The starting design was a 67-residue minibinder that laid two helices across the strands and adjoining loops of its target, heat shock protein Hsp15 from Geminicoccaceae.

Target sequence: MNASELRLDKWLWHARFARSRDKAAALIQERKVRINGQLATKLHHRLRLGDVVVLNDPSAIRVMRVRGLGLRRGSATDAVELYETLAVETA

Starting binder sequence: MNEEEIEEELKMLIFAAAAIIEMIKELLEKGKDDDESYKKQLKKLIRLLKQVLKLIEELEEEMEEEQ

Predicted complex (target, then binder):
Amino acid sequence: MNASELRLDKWLWHARFARSRDKAAALIQERKVRINGQLATKLHHRLRLGDVVVLNDPSAIRVMRVRGLGLRRGSATDAVELYETLAVETA
Amino acid sequence: MNEEEIEEELKMLIFAAAAIIEMIKELLEKGKDDDESYKKQLKKLIRLLKQVLKLIEELEEEMEEEQ
């Protein structure tokens, strides 16, 4: 049973795929994020452990499994612990 | 991994493959803006799909070993 959830925009910020909450919102609004196969359209989408995120970023297209949600935006070392990269193609 | 964990991971990888296929469909529907940019993006998405399909294949092999 996974009771932990986090807003998608906050998770993107915690995981350091965005430098600010506004930049995280832009990724979602620009159709750059898919969760469990579906396009994410809401900033407050509730992301859960084990979800699969596909992120289409200018630097890389990443397929990731959510491994953690983070209590806060931590260091870069903390951020990499929040996901497992399953596949990636760099620009 | 046990059988339950393998089945859950397969489901998630299938979701990822579906997402990549939708991205490819969107690229094809939008059409070419620049021939080289289009080919480059399409090639990247196809390679990403191949990576995910390989992971699916590996899990199928693991599932057979759990007999």

All structures and effects reported here were computed predictions, not measurements.

On the first helix, binder Met12, Phe15, Ala19 and Met23 covered a surface that included target Val52, Val54 and Ile61. At either end of this stretch, binder Glu9 paired with target Arg65, and binder Glu26 with target Arg31 and Arg34. On the second helix, binder Leu45, Leu48 and Leu55 made nonpolar contacts, while Arg47 and Gln51 engaged target Glu89. Each variant was built from, and compared with, the best design so far, termed the template.

The first variant was K30R+K44M. Binder Lys30 had no stable contact with the target, and Lys44 only grazed target Glu89, Thr90 and Ala91. This variant was predicted to bind far better and became the template. Binder Met44 lay against those three residues and target Ile61, and binder Lys40 gained a contact with target Ala91. Binder Arg30 still had no stable partner, so nonpolar packing by the methionine was the likelier cause, although neither mutation was tested alone.

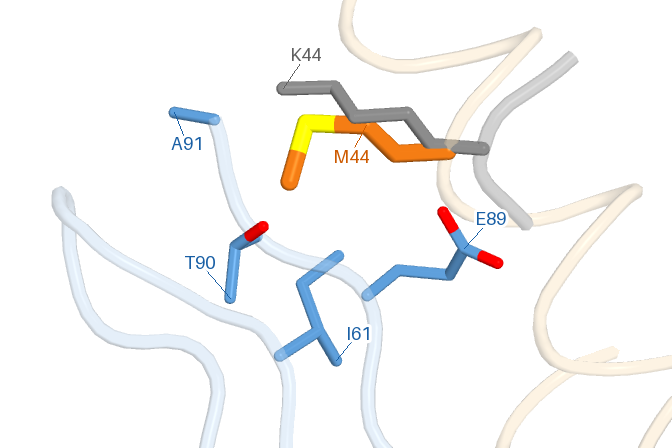
K44M beside target Ile61, Glu89, Thr90 and Ala91, with the old side chain in gray, the new one in orange and target residues in blue. Each close-up shows one of several predicted models, with close polar atoms joined by dashes; some don't hold up in repeat predictions, and the text doesn't count them.

M12D replaced a first-helix methionine that rested on target Asn36 and Val52. With M12D introduced, the predicted affinity rose, and the mutation was carried forward. Binder Asp12 kept the Val52 contact and formed a salt bridge with target Arg65. The gain may have come from the complementary charge, the removal of a bulky side chain, or both.

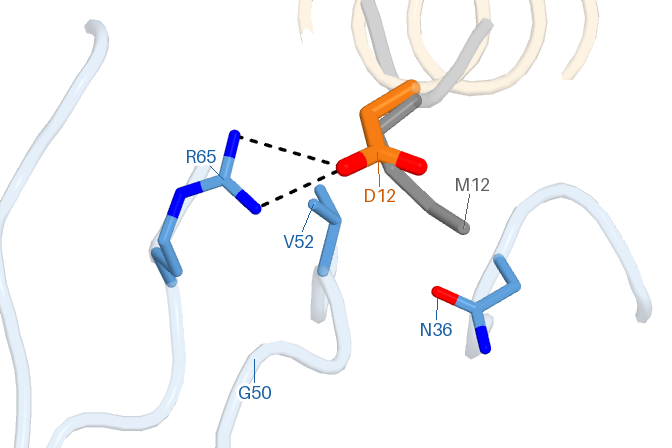
M12D with target Asn36, Gly50, Val52 and Arg65.

E22D shortened a first-helix glutamate that made only marginal contact with target Arg34. Modeling suggested that the binder gained affinity, and the template was updated. Binder Asp22 formed a salt bridge with Arg34, while binder Ala19 gained contact with target Val54 and binder Arg47 paired with target Glu89. Since the charge was unchanged, the shorter side chain probably placed its carboxylate better.

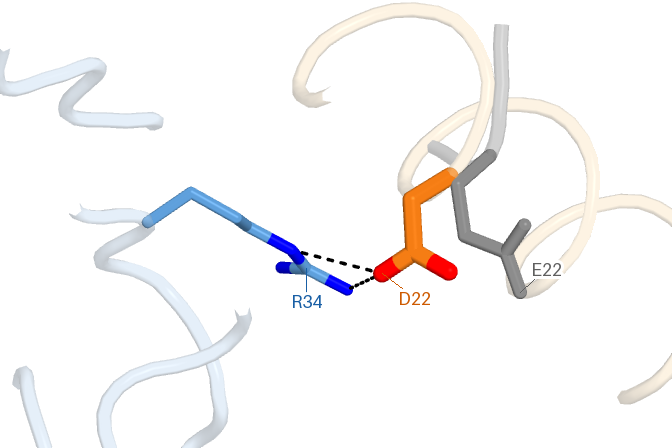
E22D beside target Arg34.

D12G removed the side chain that touched target Val52 and paired with target Arg65. Given D12G, binding was expected to be essentially unaltered, and the template kept Asp12. Glycine scarcely reached either residue, and binder Gln51 gained a contact with target Ala87. The salt bridge thus appeared dispensable, suggesting that the earlier benefit of M12D owed something to the loss of methionine.

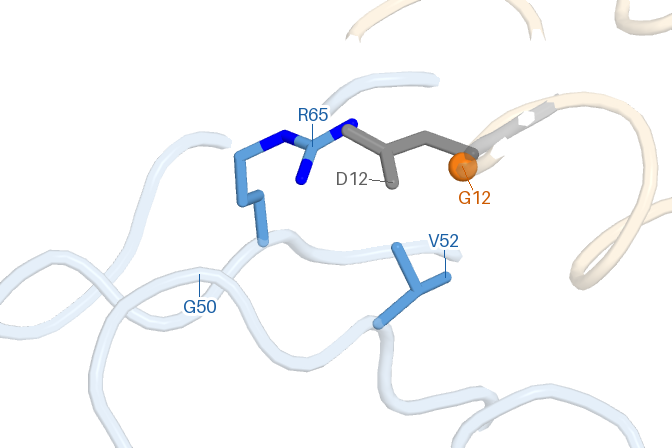
D12G with target Gly50, Val52 and Arg65.

A18L enlarged a first-helix alanine that brushed target Gly37, in a loop. The variant was predicted to bind about as well as the template and was not retained. Leucine likewise only brushed Gly37, so its added nonpolar surface apparently went unused.

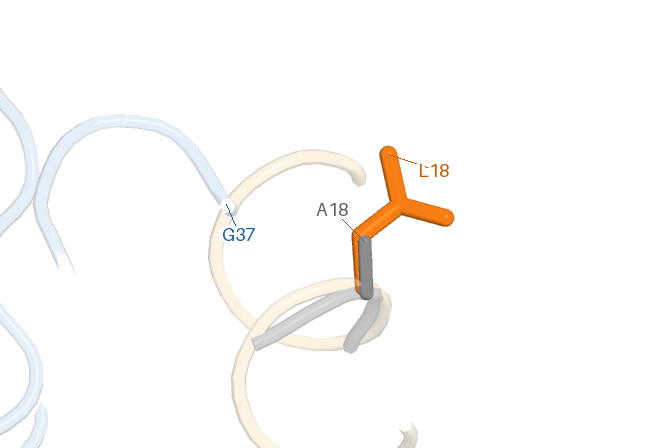
A18L beside target Gly37.

L45W altered a second-helix leucine that lay against target Ile61. With tryptophan introduced, the computed affinity fell sharply, and Leu45 was kept. Binder Trp45 reached target Val54 and Asn56 as well as Ile61, but binder Met23 lost its contacts with Val54 and Asn56, and binder Ala19 also lost Val54. The indole ring seemed to compete for a surface that the first helix already covered.

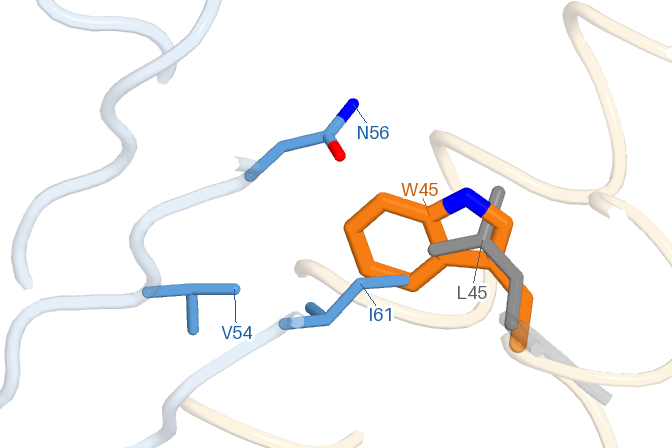
L45W with target Val54, Asn56 and Ile61.

L48Y replaced a second-helix leucine nestled among target Ile61, Val63, Ala87, Val88 and Glu89. Modeling indicated a large loss of affinity, and the template was unchanged. Binder Tyr48 hydrogen-bonded to the backbone of Ile61 but no longer lay against Val63 or Ala87. Binder Lys40, Gln41 and Met44 also lost contacts with target Ala91, Asn56 and Glu89, respectively. The ring was probably too large for this site, and the new hydrogen bond did not compensate.

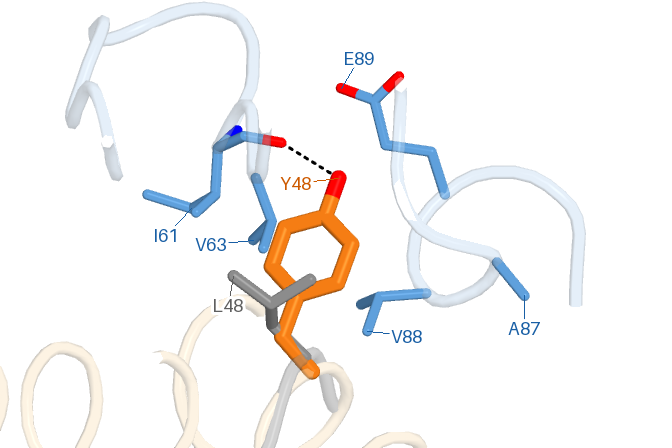
L48Y among target Ile61, Val63, Ala87, Val88 and Glu89.

D22Q put a neutral amide in place of the aspartate paired with target Arg34. Given this mutation, binding was expected to be greatly diminished, so Asp22 stayed. Binder Gln22 hardly met Arg34, binder Glu26 lost its packing against target Arg31, and the salt bridge from binder Arg47 to target Glu89 disappeared. Together with E22D, this suggested that the position needed both a negative charge and a short side chain.

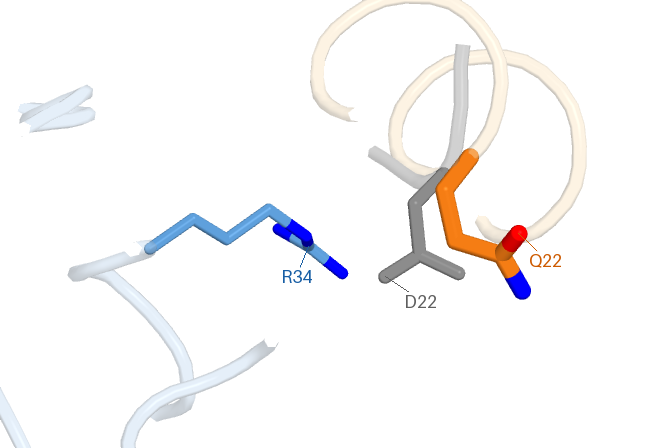
D22Q beside target Arg34.

A16W+M44Y placed an aromatic residue on each helix. Binder Ala16 had rested on target Val63, and Met44 on target Ala60, Ile61, Glu89, Thr90 and Ala91. The variant was predicted to bind far worse and was discarded. It could not be placed reliably on the target, so no new contacts could be assigned. Crowding was plausible, but the loss could not be attributed to either mutation alone.

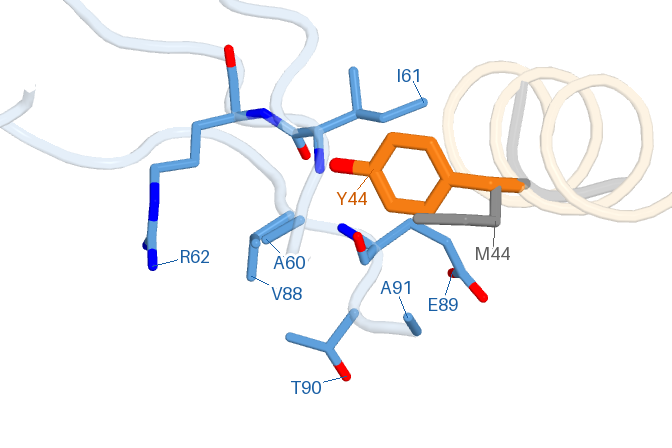
M44Y, with the variant superposed on the template's pose, near target Ala60, Ile61, Arg62 and Val88 to Ala91.

E26D shortened the first-helix glutamate that lay against target Arg31 and formed salt bridges with it and with target Arg34. With E26D introduced, the modeled affinity rose, and this variant became the template. Binder Asp26 made the same interactions, so the contacts did not explain the gain. One possibility was that the shorter side chain gave up less flexibility on binding.

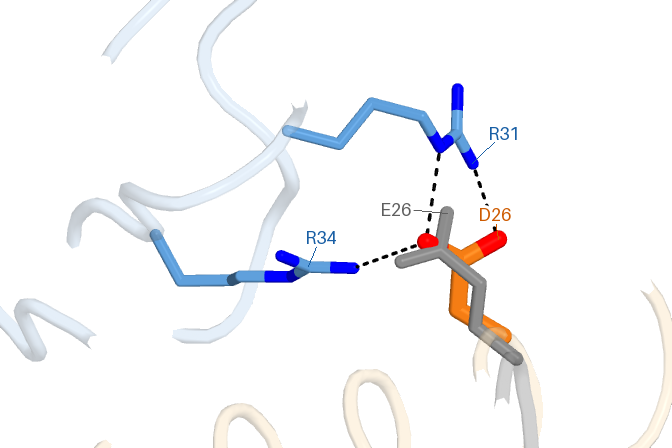
E26D with target Arg31 and Arg34.

L48I substituted an isomer for the leucine seated among target Ile61, Val63 and Ala87 to Glu89. Modeling suggested that the binder lost affinity, and Leu48 was retained. Binder Ile48 kept only a glancing contact with Val63. Elsewhere, binder Met23 and Lys40 gained contact with Ile61, and Lys40 hydrogen-bonded to the backbone of target Pro58, but losses included the salt bridge from binder Glu9 to target Arg65. Hydrophobicity alone seemed insufficient, perhaps because isoleucine branches closer to the backbone and filled the site poorly.

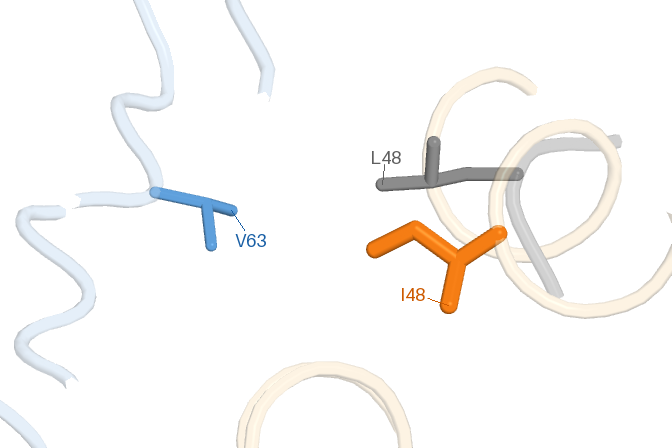
L48I near target Val63, with the previous binder superposed on the new pose.

In A19G+Q41T, the binder's alanine had rested on target Arg34, Gly37 and Val54, and its second-helix glutamine had hydrogen-bonded to target Asn56. Given both mutations, binding was expected to be about the same, and neither was adopted. Binder Gly19 only skimmed the alanine's partners, while Thr41 lightly touched target Asn56 and Ile61 without the hydrogen bond. Neither original side chain appeared essential.

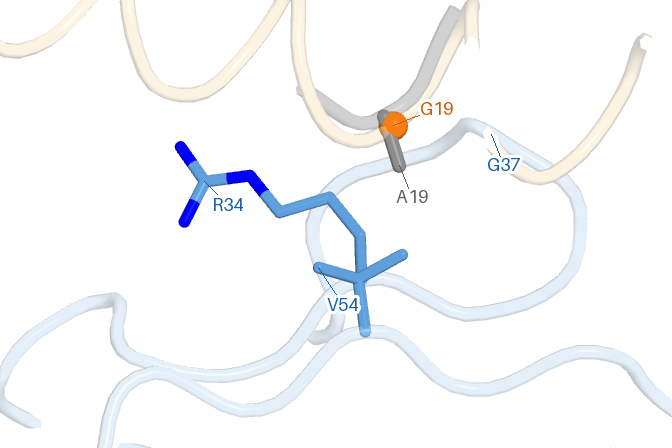
A19G from the double variant, with target Arg34, Gly37 and Val54.

Q51K changed a second-helix glutamine that hydrogen-bonded to target Glu89 and the backbone of target Val88. The variant was predicted to bind much as the template did, and Gln51 remained. Binder Lys51 preserved the backbone hydrogen bond and formed a salt bridge with Glu89. One polar interaction had presumably been traded for another of similar value, at a glutamate already paired with binder Arg47.

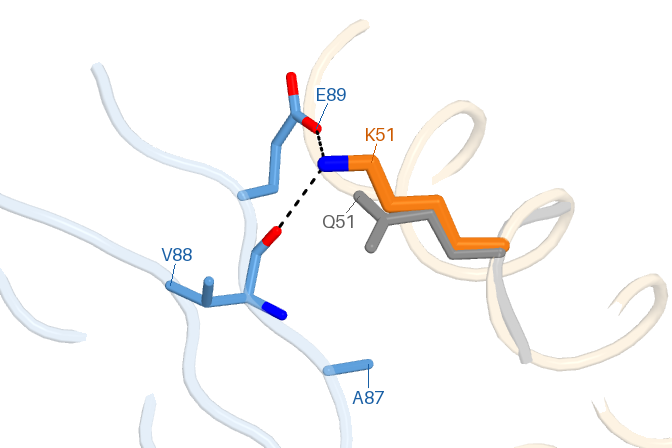
Q51K with target Ala87, Val88 and Glu89.

D12A+D22L removed two binder carboxylates, that of Asp12 at target Val52 and Arg65 and that of Asp22 at target Arg34. With the pair introduced, the predicted affinity dropped steeply, and both aspartates were kept. Binder Ala12 only grazed target Val52, Arg65 and Leu86, and Leu22 lay against Arg34 without a charge to offer. Binder Asp26 and Arg30 also lost packing against target Arg31. The earlier D12G and D22Q results pointed to position 22 as the likelier cause, although this variant did not separate the two.

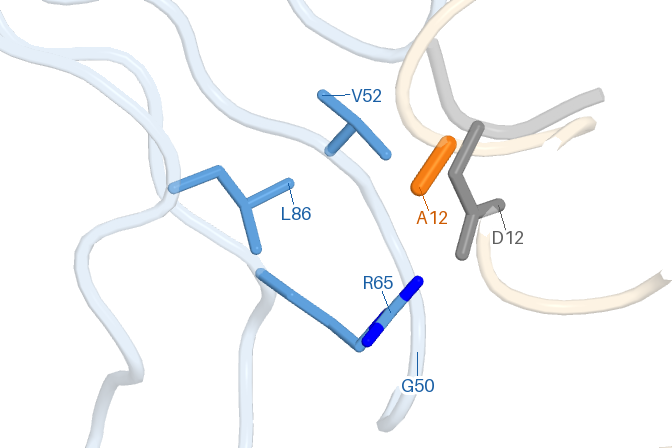
D12A with target Gly50, Val52, Arg65 and Leu86.

R47N+L48Y altered the binder arginine paired with target Glu89 and the adjacent leucine, which spanned target Ile61, Val63 and Ala87 to Glu89. Modeling suggested a large loss of affinity, and the variant was set aside. Binder Asn47 had no lasting target contact, while Tyr48 again hydrogen-bonded to the Ile61 backbone and lay against Ile61 and Val88. Binder Val52 gained contact with target Val88, but binder Lys40, Gln41 and Met44 lost the same contacts as with L48Y alone. The tyrosine was probably enough to explain the result, leaving the effect of R47N unresolved.

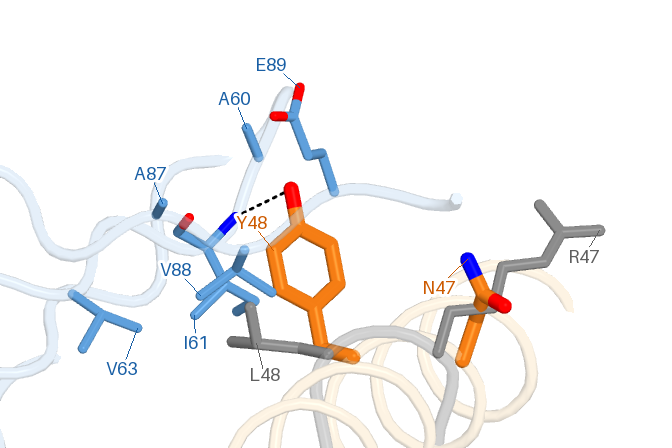
R47N+L48Y with target Ala60, Ile61, Val63 and Ala87 to Glu89.

A19G, now made alone, removed the methyl group that met target Arg34, Gly37 and Val54. Given A19G, binding was expected to be largely unaltered, and the template kept alanine. Binder Gly19 retained only faint contact with Arg34 and Gly37. As in the double variant, the methyl group seemed to contribute little.

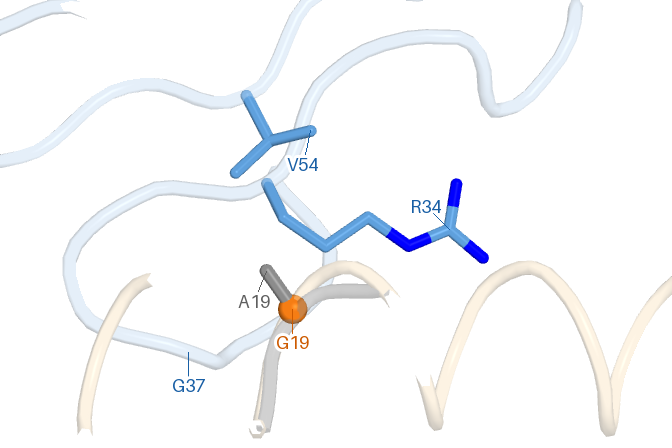
A19G alone, with target Arg34, Gly37 and Val54.

A18M lengthened the binder alanine that just reached target Gly37. This variant was predicted to bind about the same and was not carried forward. Binder Met18 made fuller contact with Gly37, but covering this apparently peripheral spot brought no evident benefit.

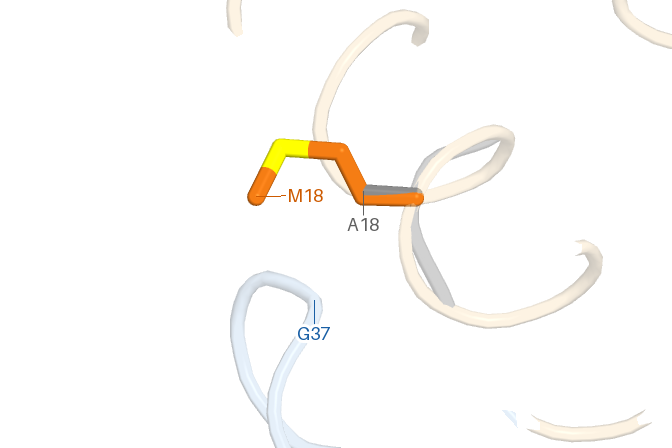
A18M beside target Gly37.

The best design overall was M12D+E22D+E26D+K30R+K44M. It was predicted to bind far better than the starting design, and its interface was modeled with confidence.

Final binder sequence: MNEEEIEEELKDLIFAAAAIIDMIKDLLERGKDDDESYKKQLKMLIRLLKQVLKLIEELEEEMEEEQ

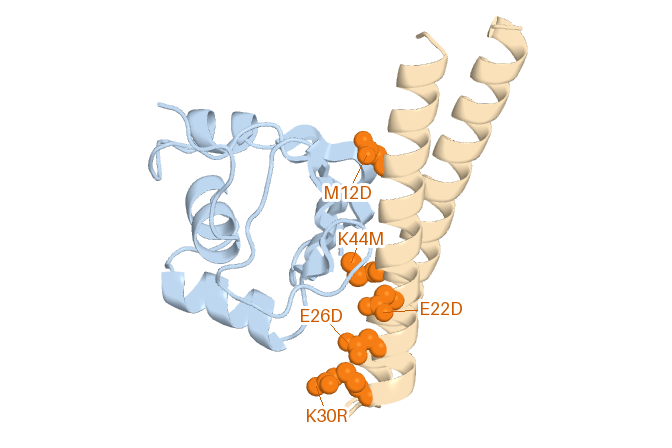
The final complex, with the target in pale blue, the binder in pale orange and side chains that differ from the start as orange spheres.

Overall, the predictions favored a binder that combined short acidic side chains with closely fitted nonpolar ones. On the first helix, aspartate was preferred to glutamate at position 22, facing target Arg34, and at position 26, facing target Arg31 and Arg34. Position 12, near target Val52 and Arg65, suited a small residue, either aspartate or glycine. On the second helix, the predictions favored leucine at positions 45 and 48 over the nonpolar patch around target Ile61. Methionine at position 44, which arrived together with Arg30, extended that packing to the target's C-terminal residues.

Binder positions 18, 19, 41 and 51 tolerated the mutations tried without a predicted gain. The changes to avoid, according to the models, were loss of the negative charge at position 22, tryptophan at 45, tyrosine or isoleucine at 48, and large aromatic residues at 16 and 44 together.